# Mutating a nanobody against an M15 family peptidase

The surface this nanobody covered lay on an M15 family peptidase from Bacteroidota, and was built mostly from loops, with strands and helices alongside. It offered aromatic and aliphatic side chains for packing, exposed backbone for hydrogen bonds, and charges of both signs.

Target sequence (possibly one domain of the protein): MASRSINDLHPLLAYAYGKAEMEWKLTNPKRPVPYLTATFRSMAEQTALYNQPTDKRDNDGDGKVDEADERVTNAKAGQSPHNFNPSYAFDVAFLDSKGNSVWSDLTLFNDFAKLVLKTSGITWGGNFLTLKDRPHFELTGWAGMPKK

Starting nanobody: QVQLVESGGGLVQAGGSLRLACIASGRTDSIFLMAWFRQAPGKEREFVAAIEWDRGITYYGESVKGRFTISRDNAKNTVYLQMNRLKPEDTAVYFCAASPYPSIMPDRRGRYKFWGQGTQVTVSS

Folding the sequences together gives this model.
Amino acid sequence: MASRSINDLHPLLAYAYGKAEMEWKLTNPKRPVPYLTATFRSMAEQTALYNQPTDKRDNDGDGKVDEADERVTNAKAGQSPHNFNPSYAFDVAFLDSKGNSVWSDLTLFNDFAKLVLKTSGITWGGNFLTLKDRPHFELTGWAGMPKK
Amino acid sequence: QVQLVESGGGLVQAGGSLRLACIASGRTDSIFLMAWFRQAPGKEREFVAAIEWDRGITYYGESVKGRFTISRDNAKNTVYLQMNRLKPEDTAVYFCAASPYPSIMPDRRGRYKFWGQGTQVTVSS
Repeated sequence: MASRSINDLHPLLAYAYGKAEMEWKLTNPKRPVPYLTATFRSMAEQTALYNQPTDKRDNDGDGKVDEADERVTNAKAGQSPHNFNPSYAFDVAFLDSKGNSVWSDLTLFNDFAKLVLKTSGITWGGNFLTLKDRPHFELTGWAGMPKK
Repeated sequence: QVQLVESGGGLVQAGGSLRLACIASGRTDSIFLMAWFRQAPGKEREFVAAIEWDRGITYYGESVKGRFTISRDNAKNTVYLQMNRLKPEDTAVYFCAASPYPSIMPDRRGRYKFWGQGTQVTVSS
């Protein structure tokens, strides 16, 4: 089962998220608030997400299959920090006062990342060199850590 | 393992309202996110709105924000799309979709495992 629980996170990530969330609420009381959109992701879920662009469907009617706008993830099962338990990654979005998610406002992601990154040992997906992933935070060096 | 059946489509004058419904059946305990997409002839399938099954958090595409409201009734395994102030540009086949996966990007079609057959909405000027 996929998870959004802070209890599924590696302790450093849980600490960083909780601290950043509290500081955000104190210093940005009128802005949308952060919430976790992903923590642990199972191997089966990861495989299904990876394979969606290759399922041979023409989803936009242009006569082509596997267009970039259909890609959800570039990671195979076991190659994502989300696939570990405890999870080596979390993703966020923001929740407004009406219960709507605000998931496309880059300013919110950039400002929240500044708070999360006050904790050492965390890599923010907004700093990725090639495919930026601003909702995403992971343990620095997770690929060399113990596997479960 | 999940079946989705849409209803409520039809013909309506510009400025009018329609309410779509999507009834889920089968392994509905596996659903995490329900969404509406739409597709006009010759165009790509476009994200309209999504709602989380458990928490009720809602997501809207920019073209419908403020005019459309997604909601659900847990007891009936049903998701609704209330469409107000309809425009001719809203004319499309509307598809219900469901995902067993948490979504960071609810507007990605690849996120959704289960799809309905669609219901036609036509908005006349």

Residues are numbered sequentially along each chain, without an antibody numbering scheme. At the start, the binder's CDR2 loop lay against target Arg4, Tyr35 and the stretch from Gly99 to Trp103. Its CDR3 loop also touched target Trp103, and reached Asp69, Val72 and Pro135. Each step made one mutation in the running best, the most favorable design up to that point. All structures and binding effects here were computed, and only experiments could confirm them.

## Step 1: p.Ile104Thr

Introduced into the binder's CDR3, p.Ile104Thr was a predicted improvement for binding. The isoleucine had packed against target Asp91 and Pro135, whereas threonine hydrogen-bonded to target Thr37 and Asp91. Binder Arg55 also gained a hydrogen bond to the backbone of target Leu36. Threonine is branched like isoleucine but carries a hydroxyl, which probably made it a better neighbor for a carboxylate. This design became the running best.

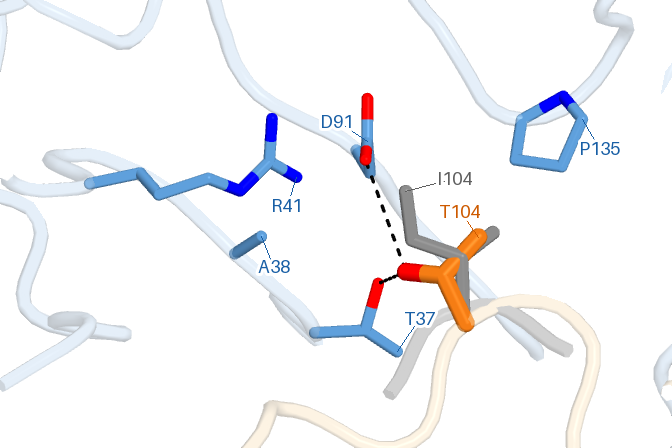
The p.Ile104Thr site near target Thr37, Asp91 and Pro135, with the old side chain in gray, the new one in orange and target residues in blue. These views use one predicted model apiece and draw its polar contacts as dashes; the text goes by what most predictions agree on, which may be fewer bonds.

## Step 2: p.Ile57Ser

The mutation p.Ile57Ser left the predicted hold on the target far looser than in the running best. In CDR2, the isoleucine had rested on target Tyr35, Leu95 and Ser101; with serine, no reliable binding arrangement emerged. A small polar residue probably could not cover this largely hydrophobic patch, and Ile57 stayed.

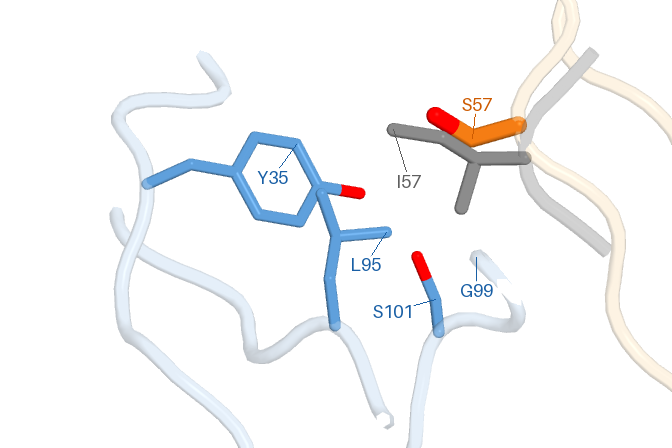
The p.Ile57Ser site with target Tyr35, Leu95 and Ser101.

## Step 3: p.Tyr112Asn

Once p.Tyr112Asn was made, the modelled interaction was severely undermined. This CDR3 tyrosine had only grazed target Gln52 and Asn59, yet without it the binder could not be placed with confidence. Such slight contacts did not explain the loss, although the ring may have supported the loop's shape. Tyr112 was kept.

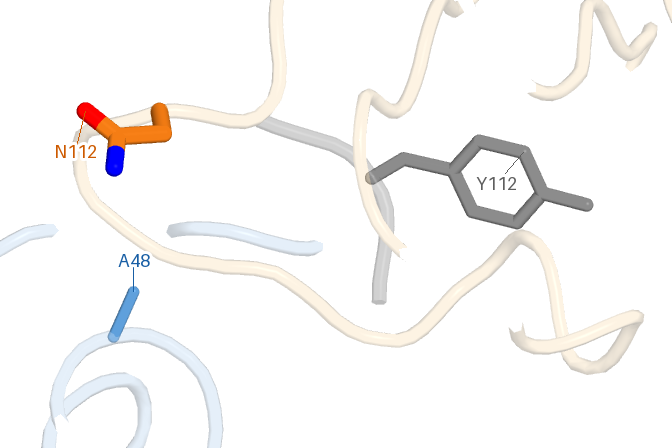
The p.Tyr112Asn variant laid onto the earlier design's pose, near target Ala48.

## Step 4: p.Thr58Val

With p.Thr58Val, predicted affinity was essentially retained from the running best. The CDR2 threonine had hydrogen-bonded to target Asn100 and the backbone of Gly99. Valine, similar in shape but lacking the hydroxyl, packed against Asn100 instead, and the backbone-to-backbone bonds with target Gly99 and Ser101 survived. That main-chain pairing seemed to matter more than the hydroxyl. With nothing gained, Thr58 remained.

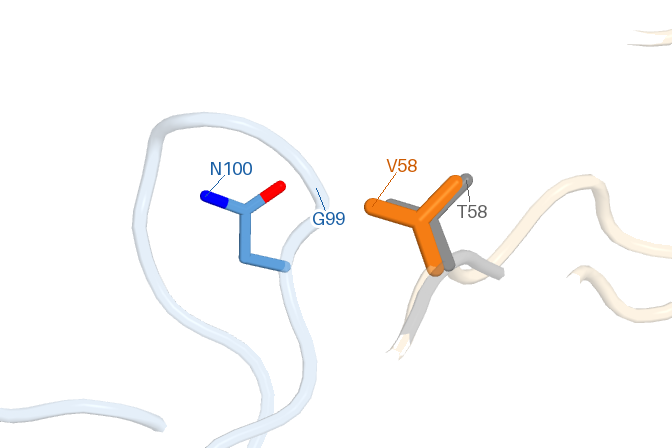
The p.Thr58Val site with target Gly99 and Asn100.

## Step 5: p.Phe32Tyr

Placed in CDR1, p.Phe32Tyr was a neutral change for predicted binding. Both rings packed against target Arg4, and the added hydroxyl found no evident partner. The running best kept Phe32.

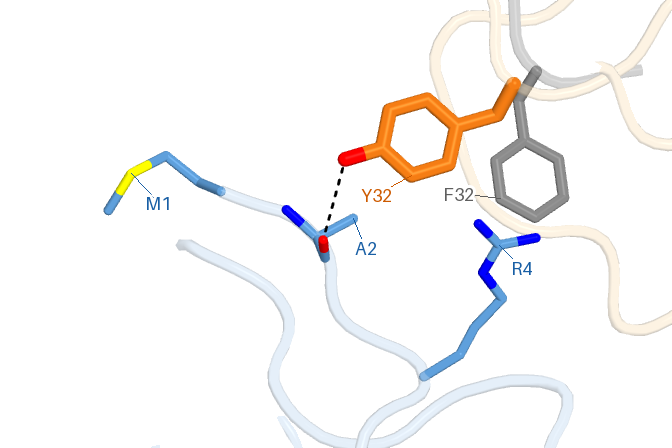
The p.Phe32Tyr site with target Met1, Ala2 and Arg4.

## Step 6: p.Arg55Asp

The mutation p.Arg55Asp loosened the computed hold on the target. The CDR2 arginine had sat close to the like charge of target Arg4, so reversing its charge might have looked attractive. But it had also packed on target Arg4 and Tyr35 and bonded to the Leu36 backbone. The aspartate variant had no dependable pose, perhaps because so short a side chain could not replace that packing. It was not carried forward.

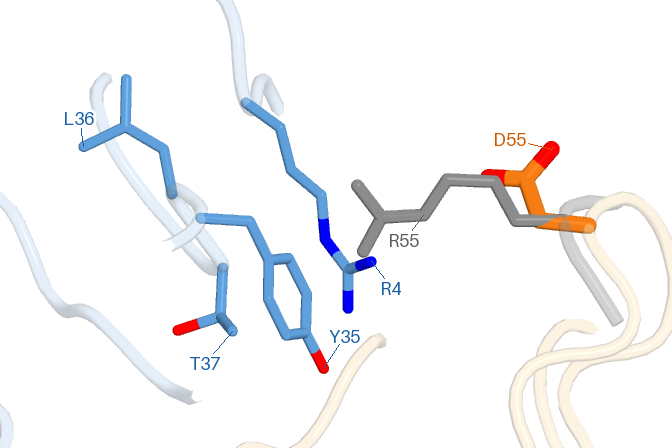
The p.Arg55Asp site with target Arg4, Tyr35 and Leu36.

## Step 7: p.Tyr59Thr

After p.Tyr59Thr, the predicted interaction was greatly weakened. This CDR2 tyrosine had hydrogen-bonded to target Tyr35 while packing against Ser101 and Trp103. With threonine, the binder's placement became uncertain. Threonine has a hydroxyl too, but presumably lacked the reach and broad face needed for these contacts. Tyr59 stayed.

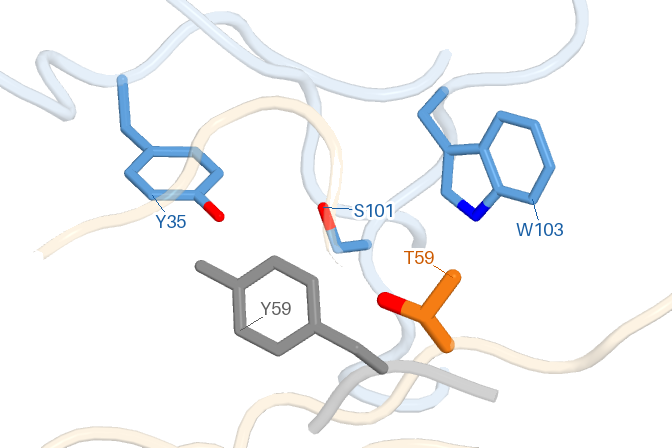
The p.Tyr59Thr site with target Tyr35, Ser101 and Trp103.

## Step 8: p.Asp107Gly

For p.Asp107Gly, computed affinity was diminished versus the running best. Both residues only brushed target Trp103, and the contact changes lay elsewhere in CDR3. Binder Thr104 lost its hydrogen bonds to target Thr37 and Asp91, packing on the latter instead, and binder Arg111 came near the like charge of target Arg41. Glycine's flexibility may have let the loop settle less favorably. Asp107 was retained.

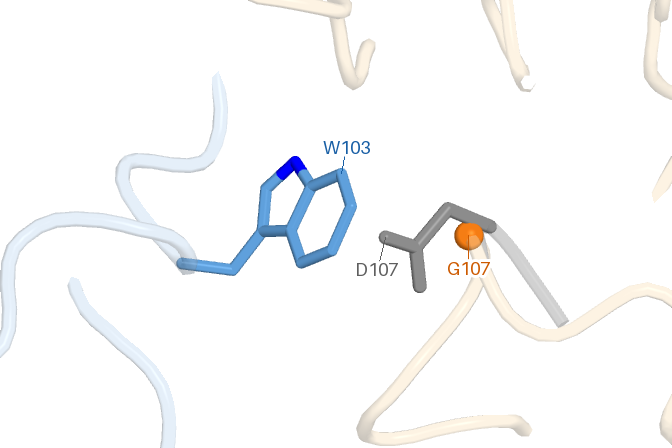
The p.Asp107Gly site with target Trp103.

## Step 9: p.Pro106Lys

Introduced into CDR3, p.Pro106Lys was a large setback for predicted binding. The proline had packed against target Trp103, while the lysine variant yielded no trustworthy pose. Proline both stiffens a backbone and sits well against an aromatic ring, and a flexible, charged lysine probably did neither job. Pro106 stayed.

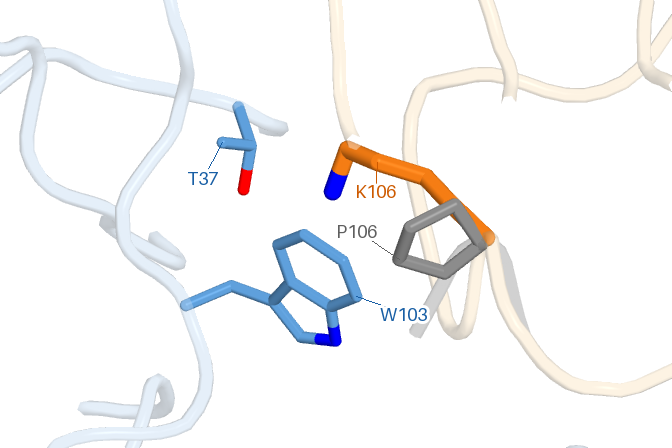
The p.Pro106Lys variant laid onto the earlier design's pose, with target Thr37 and Trp103.

## Step 10: p.Tyr59Ile

The mutation p.Tyr59Ile left the modelled hold looser than in the running best. Isoleucine preserved the packing on target Ser101 and Trp103 but could not hydrogen-bond to Tyr35. The loss was milder than with threonine, suggesting that hydrophobic bulk did part of the tyrosine's work, while its ring or hydroxyl supplied the rest. Tyr59 was again kept.

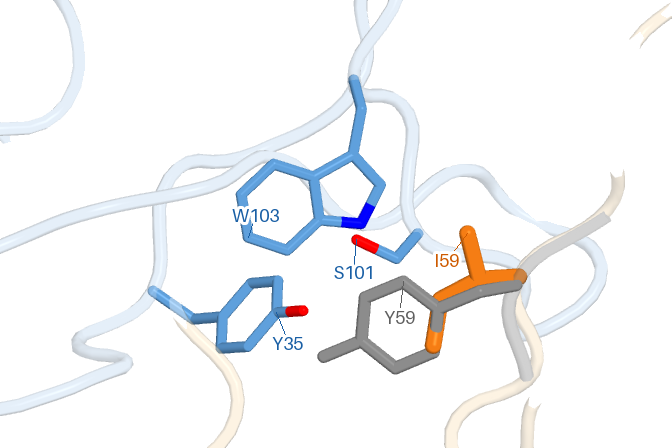
The p.Tyr59Ile site with target Tyr35, Ser101 and Trp103.

## Step 11: p.Arg109His

Once p.Arg109His was made, the predicted interaction was preserved at about the level of the running best. The CDR3 arginine had formed salt bridges with target Asp60 and Asp69, whereas histidine made no lasting contact. Binder Thr104 also lost its bond to target Asp91. The salt bridges apparently added little, as is common where water competes for charged groups. Arg109 remained.

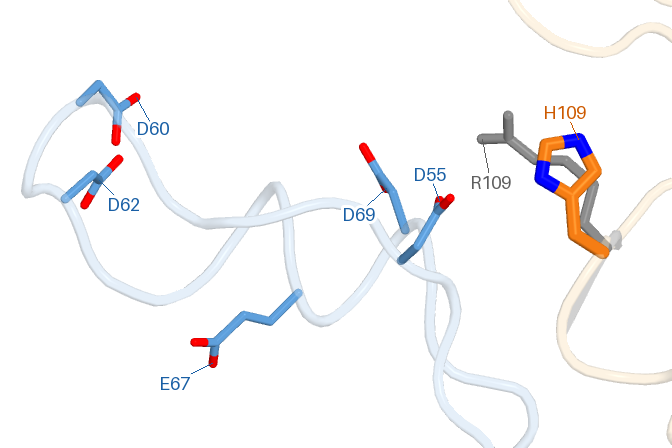
The p.Arg109His site with target Asp60, Asp62 and Asp69.

## Step 12: p.Arg109Lys

With p.Arg109Lys, expected affinity was roughly unchanged. Lysine kept the salt bridges to target Asp60 and Asp69 and added one to Asp62, while binder Thr104 traded both hydrogen bonds for packing on target Thr37. Neither removing nor adding bridges at this acidic patch had made much difference. The result also cautioned against blaming the setback in step 8 on Thr104's lost bonds alone. The running best stood.

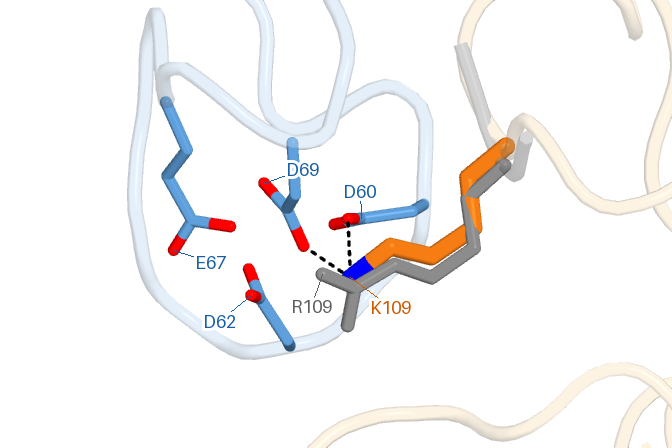
The p.Arg109Lys site with target Asp60, Asp62 and Asp69.

## Step 13: p.Arg55Tyr

Introduced into CDR2, p.Arg55Tyr was a large improvement for predicted binding. Tyrosine gave up the arginine's contacts with target Tyr35 and Leu36 and packed against Met1 and Arg4. The binder shifted: its Tyr101 gained packing on target Gln52, and its Thr104 on Thr37. Meanwhile binder Phe32 and Asp54 lost their contacts with target Arg4, and binder Ile57 left target Ser101.

Relief of charge repulsion was unlikely to be the whole explanation, since aspartate had also removed the positive charge. More plausibly, a broad, uncharged ring suited the methionine and the flat guanidinium group of the target's arginine, though the shift may have contributed too. This design became the running best.

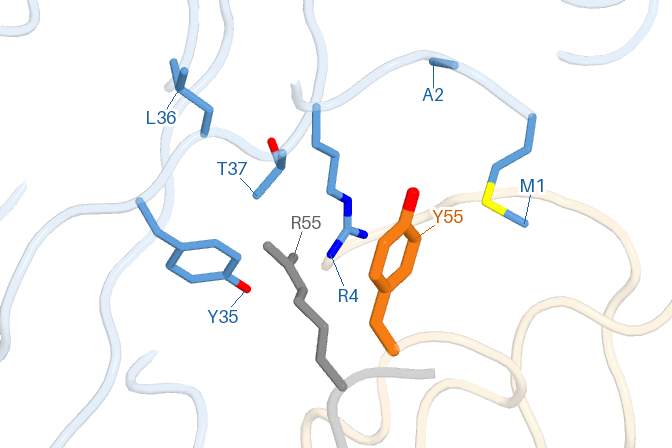
The p.Arg55Tyr site with target Met1, Arg4, Tyr35 and Leu36.

## Step 14: p.Tyr55Ile

The mutation p.Tyr55Ile made the predicted hold far looser than in the running best. Isoleucine lost the contact with target Met1 and scarcely reached Arg4. Contacts gained elsewhere, including binder Ile57 on target Ser101 and binder Tyr101 on target Leu49, did not compensate. Being uncharged and hydrophobic was apparently not enough without the ring's reach and flat face. Tyr55 was kept.

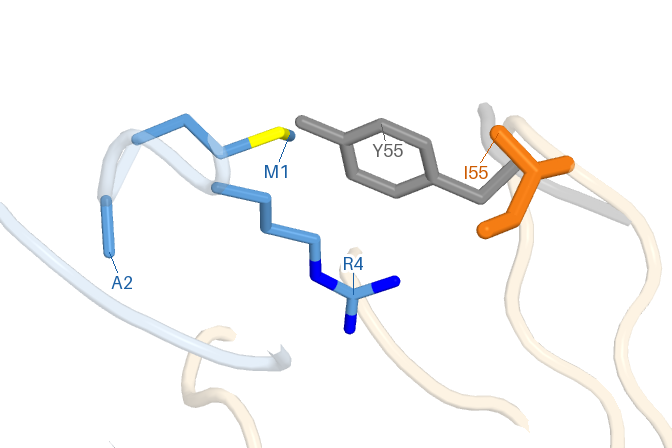
The p.Tyr55Ile site with target Met1, Ala2 and Arg4.

## Step 15: p.Thr58Ser

After p.Thr58Ser, the computed interaction was much as in the running best. Serine lost the hydrogen bond to target Asn100 but kept the backbone pairing with Ser101. Binder Ile57 gained packing on target Ser101, and binder Tyr60 a backbone hydrogen bond to target Trp103. As with valine, the main chain appeared to do the work. Thr58 stayed.

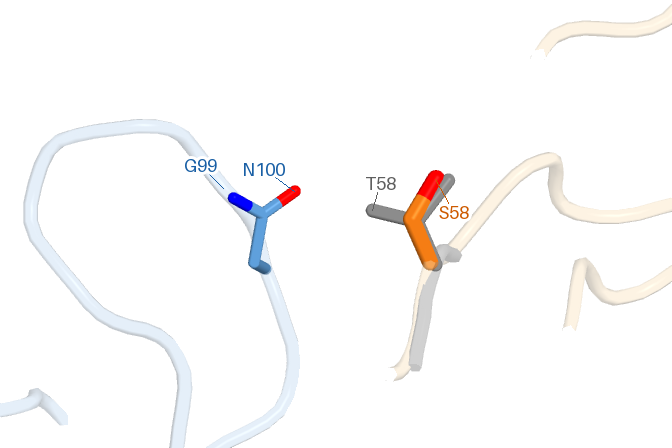
The p.Thr58Ser site with target Gly99 and Asn100.

## Step 16: p.Met105Phe

For p.Met105Phe, predicted affinity improved over the running best. The CDR3 methionine had made only glancing contact with target Trp103, while phenylalanine packed against Trp103, Phe109 and Pro135. Neighboring binder Thr104 also moved its packing from target Thr37 to Phe109 and Pro135. The rigid ring probably filled a hydrophobic site that methionine had left underused, and the mutation was kept.

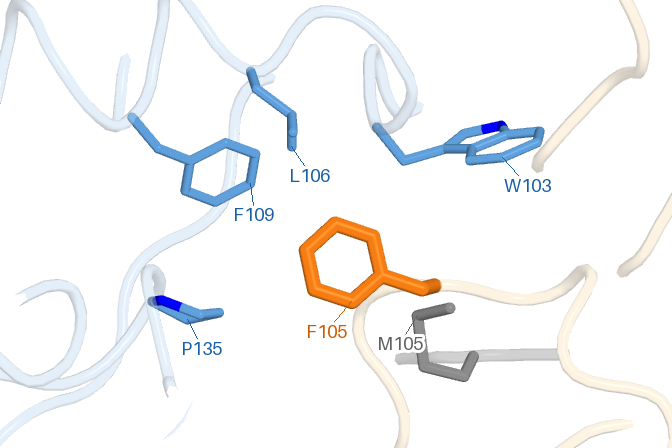
The p.Met105Phe site with target Trp103, Phe109 and Pro135.

## The resulting design

The overall best design combined p.Ile104Thr, p.Arg55Tyr and p.Met105Phe. Its predicted binding was far better than the starting nanobody's, and its interface was modelled with confidence.

Final nanobody: QVQLVESGGGLVQAGGSLRLACIASGRTDSIFLMAWFRQAPGKEREFVAAIEWDYGITYYGESVKGRFTISRDNAKNTVYLQMNRLKPEDTAVYFCAASPYPSTFPDRRGRYKFWGQGTQVTVSS

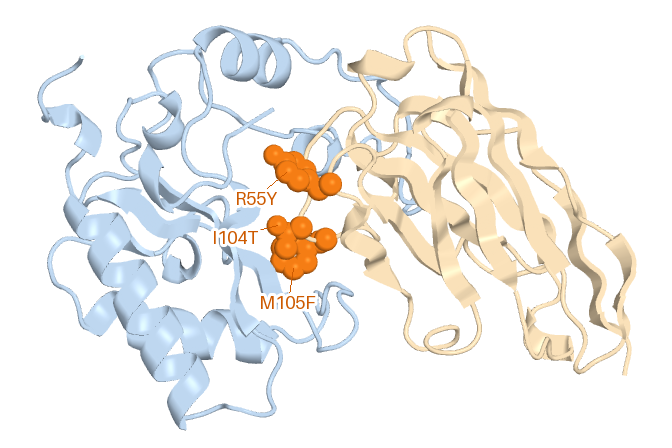
The final complex, with the target in pale blue, the binder in pale orange and side chains that differ from the start as orange spheres.

## What this target wants from a binder

The predictions favored well-fitted packing, especially by rings. Around target Trp103, they favored binder Tyr59, Pro106 and Phe105, the last also reaching target Phe109 and Pro135. Against target Met1 and Arg4, tyrosine was the preferred residue at binder position 55, and target Leu95 was better served by isoleucine than serine at binder position 57. Threonine was favored over isoleucine at binder position 104, although its early hydrogen bonds had given way to packing in the final model.

Binder position 58 tolerated small side chains that preserved backbone pairing with target Ser101. Position 32 accepted either aromatic residue tried, and salt bridges from position 109 brought little predicted benefit.

The predictions argued against shrinking binder Ile57 or Tyr59, putting aspartate or isoleucine at position 55, and replacing Pro106 with lysine. They also favored keeping binder Asp107 and Tyr112, which touched the target only lightly but may have held CDR3 in shape.